Mutations in a minibinder against a ketosteroid isomerase-like protein

The target was a ketosteroid isomerase-like protein from Mycolicibacterium: MTNIEAARAGYKAFAAGDAEGMQRVWADNIHWWSSEEVQPGGEFTGVGAVMQMLAEIPKHWTSMTVEPTEFIEAGDYVIVRGTQTLTNDKGSAEGKFAHIMKFQDGKCIDAEMHADTAKALKLRG

The starting design was a 65-residue minibinder: MTEERRKLLRSIIRSAAPDYLEGGNLDFFRNVLQNYLKRYPDDELIKELAREADEVYERRKAAAQ

Co-folded model of the target and the binder:
């Protein structure tokens, strides 16, 4: 399985609600950063901390969809471009994202998850 | 998935459930529960949670009519 194939599997698992599938892509000691404006976000180390952060999503958003459109492999990195749609009680906002993931031994060890923070802030009010 | 990671996942599902049942993306949460049960069909706690999620789903559907 290539790093791109592993990354694709992670996004498929997220969309399907396959939490076990998402965890299979990550190293046990993964370092994660994601935009705090797309709540909850922040900086985390370890699969457990990341999963706990992702479980907080429904406190902030009634829906979050992540639709990758392009996967670019650069050495040990996979860069993913696509669109992220956020929905809350005020409406919906669609923005572009860029995710930078570093792989080691077939597992993602570092994930830097950038989003359109201005659109997220506007939707939050 | 190791037994430790399974226990962590189960705990996380339990902690997230109130948010989904109260107004979150219930269809997504029902998928999370079914994907878990496909792998761990004998987990009575998650089976009960899935029944509760189905009841909330039917209640919301009836209220929308």
């Amino acid at each position: 399985m290539t790093n791109i194939e592993a990354a694709r599997a992670g996004y498929k698992a997220f969309a399907a609600g396959d939490a076990e599938g998402m965890q299979r892509v990550w190293a046990d000691n993964i370092h994660w950063w994601s935009s705090e404006e797309v709540q909850p976000g922040g900086e985390f180390t370890g699969v457990g901390a990341v999963m706990q952060m992702l479980a907080e999503i429904p406190k902030h958003w009634t829906s979050m969809t992540v639709e990758p459109t392009e996967f670019i492999e650069a050495g040990d990195y996979v860069i993913v471009r696509g669109t992220q749609t956020l929905t809350n009680d005020k409406g919906s906002a669609e923005g572009k994202f860029a995710h930078i993931m570093k792989f080691q031994d077939g597992k993602c060890i570092d994930a830097e998850m950038h989003a359109d923070t201005a659109k997220a802030l506007k939707l939050r009010g | 998935m190791t037994e430790e990671r399974r226990k962590l996942l189960r705990s996380i599902i339990r902690s997230a459930a109130p948010d989904y049942l109260e107004g979150g993306n219930l269809d997504f949460f029902r998928n999370v529960l079914q994907n878990y049960l496909k792998r761990y069909p004998d987990d009575e706690l998650i089976k009960e949670l899935a029944r509760e999620a189905d009841e909330v789903y039917e209640r919301r559907k009836a209220a929308a009519q």

Every structure and effect on binding described here was predicted by a computational model, and none was measured.

Step 1, Y20F in the binder's first helix, weakened the modelled interaction. The tyrosine had rested against target P58, and without its hydroxyl the binder could not be placed reliably. That contact does not explain the loss, since phenylalanine keeps the ring.

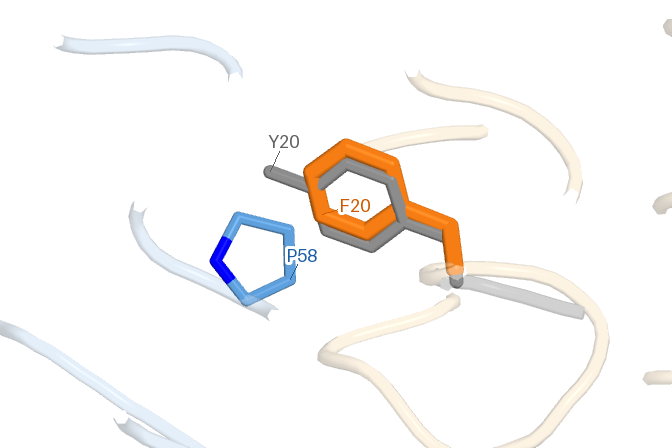
Y20F beside target P58, with the old side chain gray, the new one orange and target residues blue. Dashes in these pictures mark polar contacts in a single prediction; the text follows the consensus of the predictions, so the two can differ.

Step 2 made D19K in the same helix and gave a poorer predicted binder. The aspartate had touched target P58 and formed a salt bridge with target K59. The variant's placement was uncertain, plausibly because one lysine now faced another.

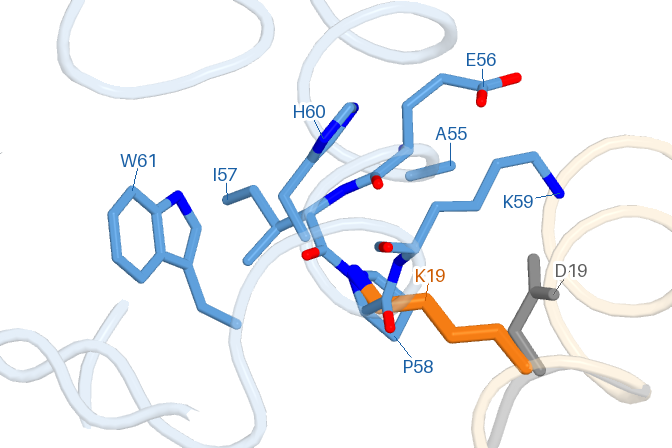
D19K overlaid on the earlier pose, with target residues A55 through W61.

With L8I in step 3, also in the first helix, the modelled interaction got weaker. The leucine had only grazed target G48 and Q52, which offers little explanation for why its isomer left the binder without a dependable position.

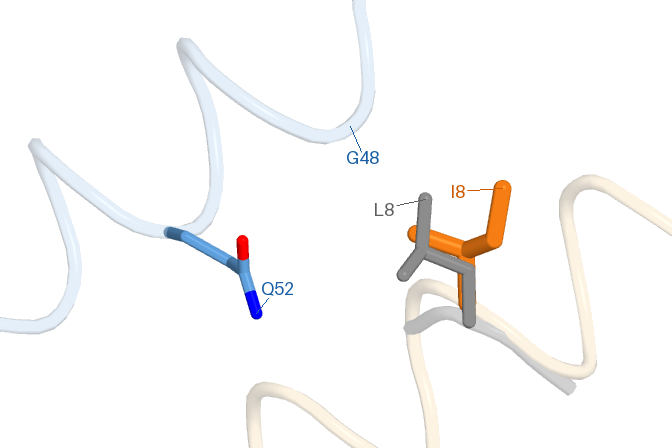
L8I near target G48 and Q52.

Step 4 introduced V32W in the second helix, and predicted binding fell. The valine had sat against target G17, whereas the variant had no convincing fit. An indole may have been too bulky for so close an approach to the target backbone.

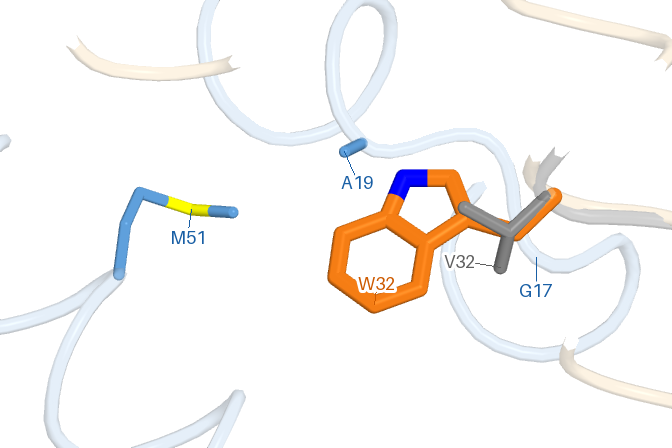
V32W with target G17, A19 and M51.

N31H, in step 5, made a poorer predicted binder. This second-helix asparagine had brushed target A16 and G17. With histidine the arrangement of the complex became doubtful, for reasons those faint contacts do not reveal.

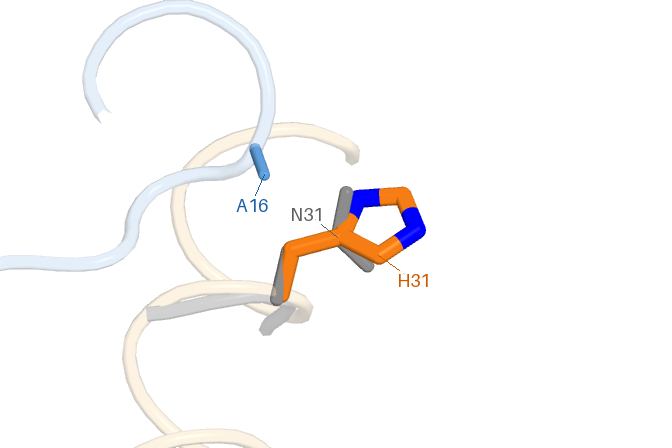
N31H next to target A16.

Step 6 combined F28I in the second helix with Y40R in the following loop, and the modelled interaction weakened. Binder F28 had lain against target G17, and binder Y40 had hydrogen-bonded to target E20. The variant could not be positioned with confidence, and the cost could not be assigned to either mutation.

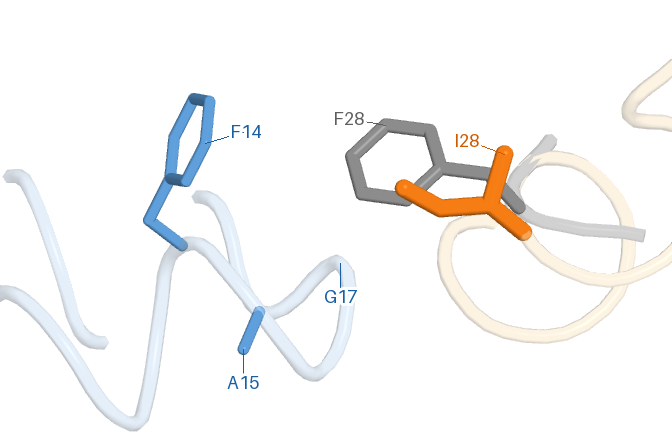
F28I overlaid on the earlier pose, with target F14, A15 and G17.

Step 7 tried N31V, which lowered predicted binding. The light touch on target A16 and G17 again gave way to an uncertain complex. Since both histidine and valine fared worse, the small polar amide may have suited this edge of the site.

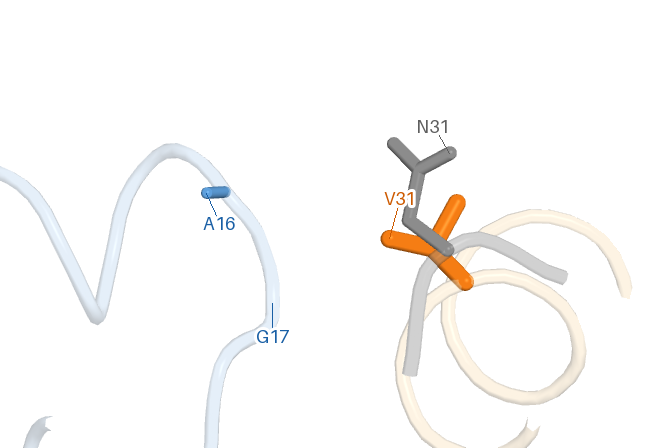
N31V beside target A16 and G17.

In step 8, F28N produced a poorer predicted binder. No reliable placement emerged once the ring over target G17 was gone. Glycine leaves the backbone exposed, and a broad, flat ring probably covered it better than a short polar group could.

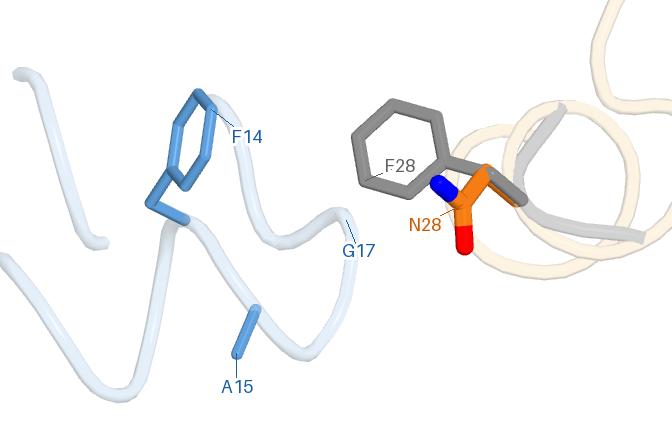
F28N superimposed on the earlier pose, near target F14, A15 and G17.

Step 9 made I12V in the first helix of the still unchanged starting design, and the modelled interaction became far stronger. Valine lay against target M51 and Q52, as isoleucine had. Nearby, binder R5 gained a hydrogen bond to the backbone of target W26 and left target V47, binder L8 met V47, and binder L9 reached target E20. Removing a methyl group may have let the helix settle more snugly. This became the working design.

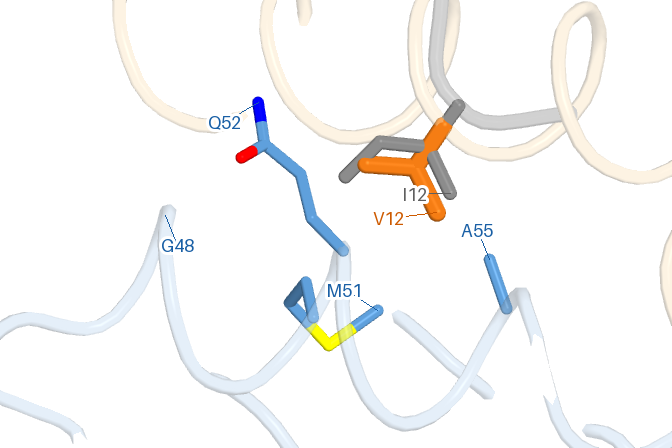
I12V among target G48, M51, Q52 and A55.

Step 10 paired R5E in the first helix with F28R, giving a far poorer predicted binder. Binder R5 had formed a salt bridge with target D28 and hydrogen bonds to the backbone of target Q23 and W26, while binder F28 had covered target G17. The variant had no trustworthy placement. Glutamate cannot donate those bonds and would be expected to repel D28, although losing the ring may also have mattered.

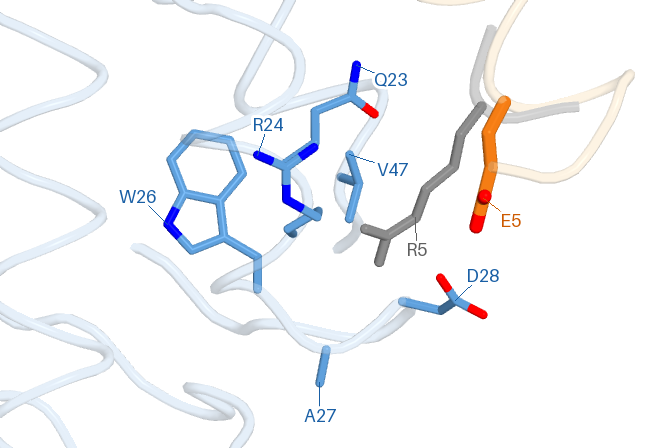
R5E overlaid on the earlier pose, with target residues including Q23, W26 and D28.

The modelled interaction was also much weaker after step 11, which put N31E and R39E into the second helix. Binder N31 had skimmed target A16 and G17, and binder R39 had formed a salt bridge with target E20 while lying near the like charge of target R24. The complex became uncertain, perhaps because added acids suited a surface bearing D18 and E20 poorly.

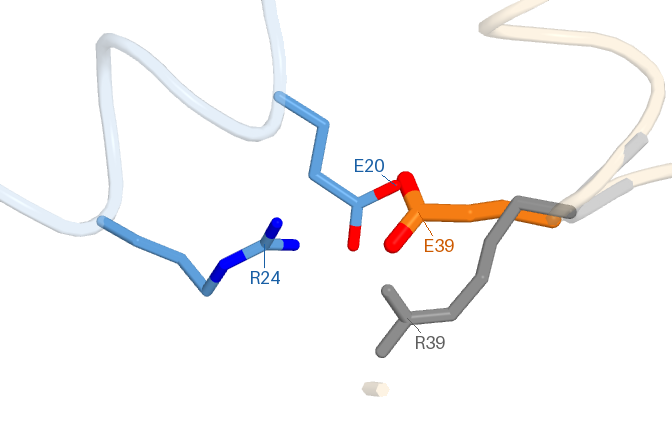
R39E superimposed on the earlier pose, beside target E20 and R24.

Step 12 placed N25M in the loop between the first two helices and yielded a better predicted binder. Asparagine had scarcely reached target T62 and S63. Methionine lay against target I57, and its backbone hydrogen-bonded to that of T62, suggesting that a longer nonpolar side chain anchored the loop. Among other shifts, binder Y20 gained a hydrogen bond to the backbone of target A55, while binder D19 lost contact with target P58. N25M joined I12V in the working design.

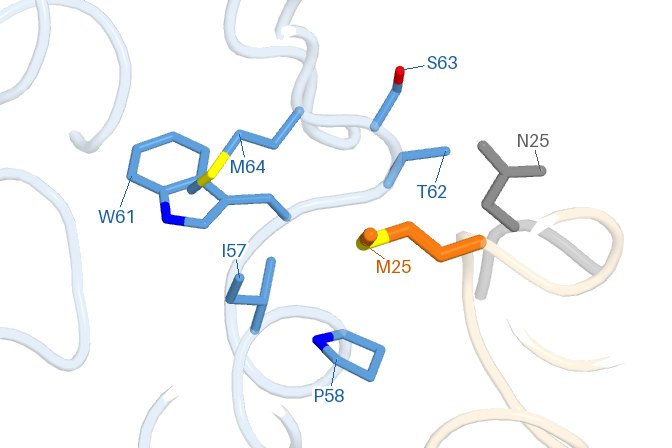
N25M with target I57, P58 and W61 through M64.

Step 13 brought M1L at the N-terminus and N35R in the second helix, and the modelled interaction got weaker. Leucine touched target E20 and Q23, but the hydrogen bond from the binder's backbone to E20 disappeared. Arginine formed a salt bridge with target D18 in place of asparagine's hydrogen bonds to the backbone of target A16 and G17. The new contacts apparently did not repay the losses, though neither mutation was tested alone.

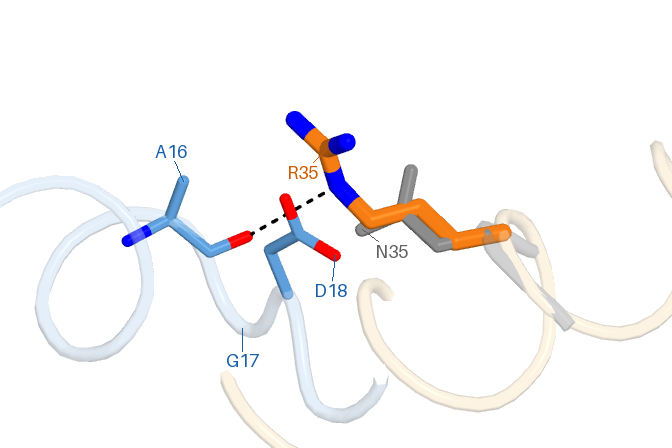
N35R near target A16, G17 and D18.

R5G, in step 14, left a far poorer predicted binder. Glycine only grazed target Q23, giving up the salt bridge with target D28 and the bonds to the backbone of target Q23 and W26. This pointed to the arginine as an anchor, though glycine may also have loosened the helix.

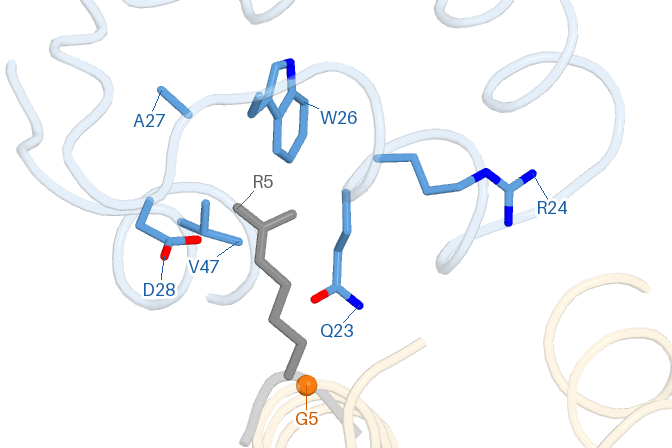
R5G with target residues including Q23, W26, D28 and V47.

Step 15 made A16S in the first helix, and predicted binding stayed about the same. Both side chains just brushed target A55. The binder's loop gained contacts with target P58, S63 and M64 while binder Y20 lost its hold on A55, changes that may have offset each other. The working design kept alanine.

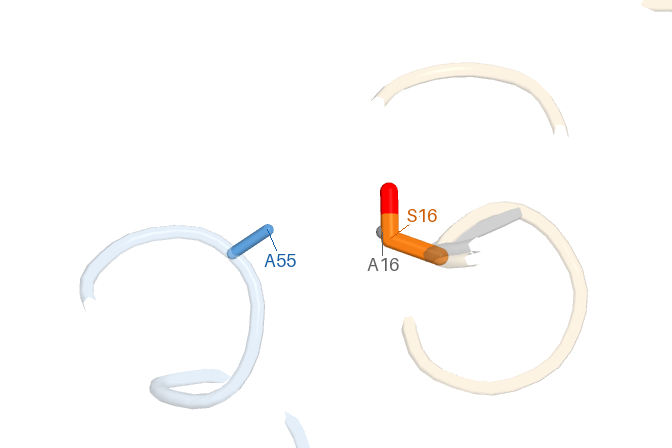
A16S next to target A55.

Step 16 combined Y20H and F28N, and the modelled interaction weakened sharply. Binder Y20 had lain against target A55 and P58 and bonded to the A55 backbone, and binder F28 had contacted target F14 and G17. With both large rings replaced by smaller polar groups, the binder had no clear position, probably for want of nonpolar contact.

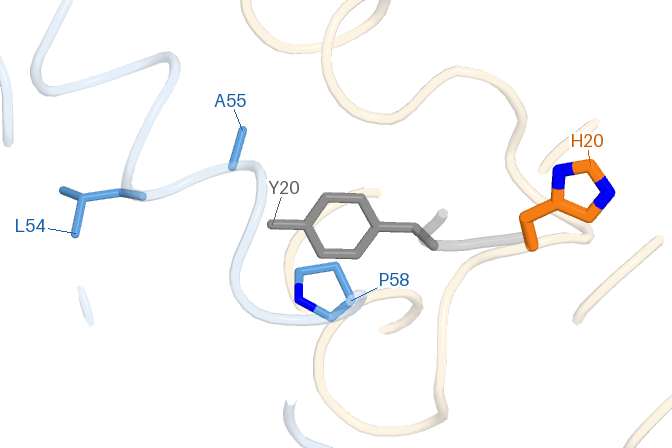
Y20H overlaid on the earlier pose, with target L54, A55 and P58.

In step 17, L8I and R39S together made a better predicted binder. Isoleucine kept leucine's contact with target G48, and serine replaced the salt bridge to target E20 with a hydrogen bond. Binder N35 regained contact with target D18, while binder F28 left target F14 and binder M25 and V32 lost backbone hydrogen bonds. These exchanges do not readily explain the gain. L8I alone had been unfavorable in step 3, but on a different background, so neither mutation could take the credit. Both entered the working design.

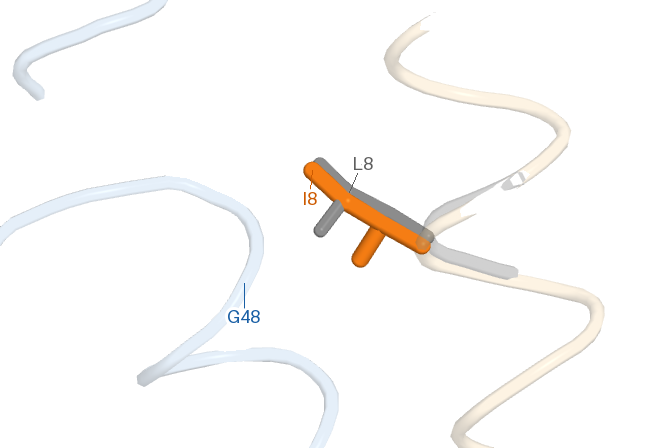
L8I beside target G48.

Step 18, R5M, weakened the modelled interaction. Methionine rested against target Q23 and V47 but could not reproduce arginine's salt bridge or hydrogen bonds. Binder I8 also lost contact with target G48, as did binder V12 with target M51. Nonpolar contact seemed only a partial substitute for the polar network.

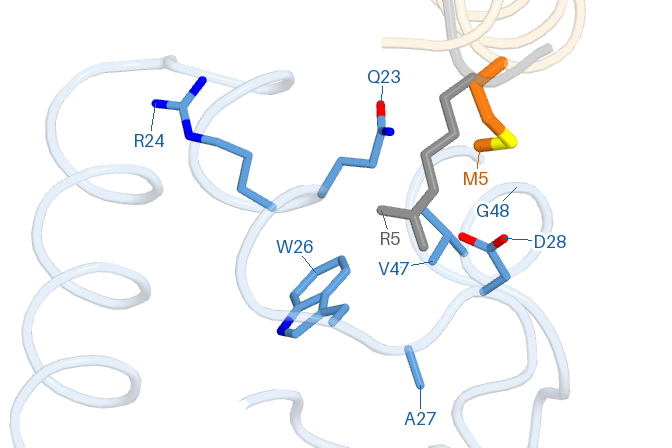
R5M among target residues including Q23, D28, V47 and G48.

Step 19 repeated Y20F on the working design and left the modelled interaction essentially unchanged. Phenylalanine still lay against target A55 and P58, without the hydrogen bond to the A55 backbone. The hydroxyl thus appeared dispensable here, unlike in step 1, perhaps because the rest of the interface was now better anchored. Tyrosine was retained.

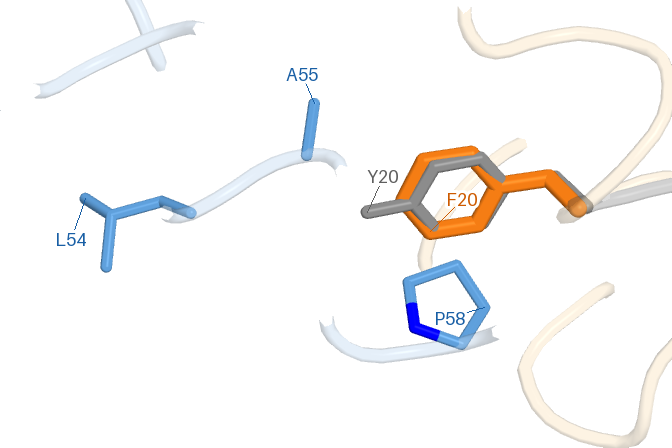
Y20F with target L54, A55 and P58.

The best design overall came from step 17 and carried L8I, I12V, N25M and R39S. It was a far better predicted binder than the start, with a confidently modelled interface.

Its sequence was: MTEERRKILRSVIRSAAPDYLEGGMLDFFRNVLQNYLKSYPDDELIKELAREADEVYERRKAAAQ

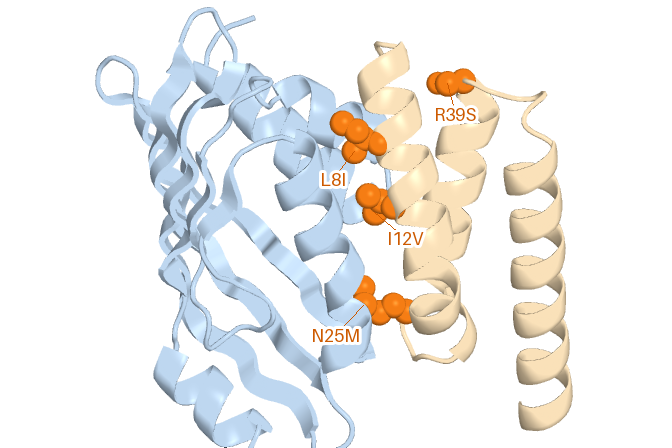
The final complex, with the target pale blue, the binder pale orange and side chains that differ from the start as orange spheres.

On the binder's first helix, the predictions favored arginine at position 5, pairing with target D28 and bonding to the backbone of target Q23 and W26. They strongly preferred valine to isoleucine at position 12, against target M51 and Q52. Position 20 suited an aromatic ring over target A55 and P58, with tyrosine the safer choice across backgrounds. In the loop, they favored methionine at position 25, against target I57, P58 and T62.

On the second helix, the best predicted binder kept F28 and the compact V32 over target G17, with N35 bonding to the adjacent target backbone and N31 at the edge. Serine at position 39, bonded to target E20, was supported only together with isoleucine at position 8. The predictions disfavored replacing binder R5, putting lysine at position 19 opposite target K59, removing the ring at 28, substituting N31 and placing tryptophan at 32. Acids facing target D28 or E20 also looked unfavorable, although each was tried only alongside another mutation.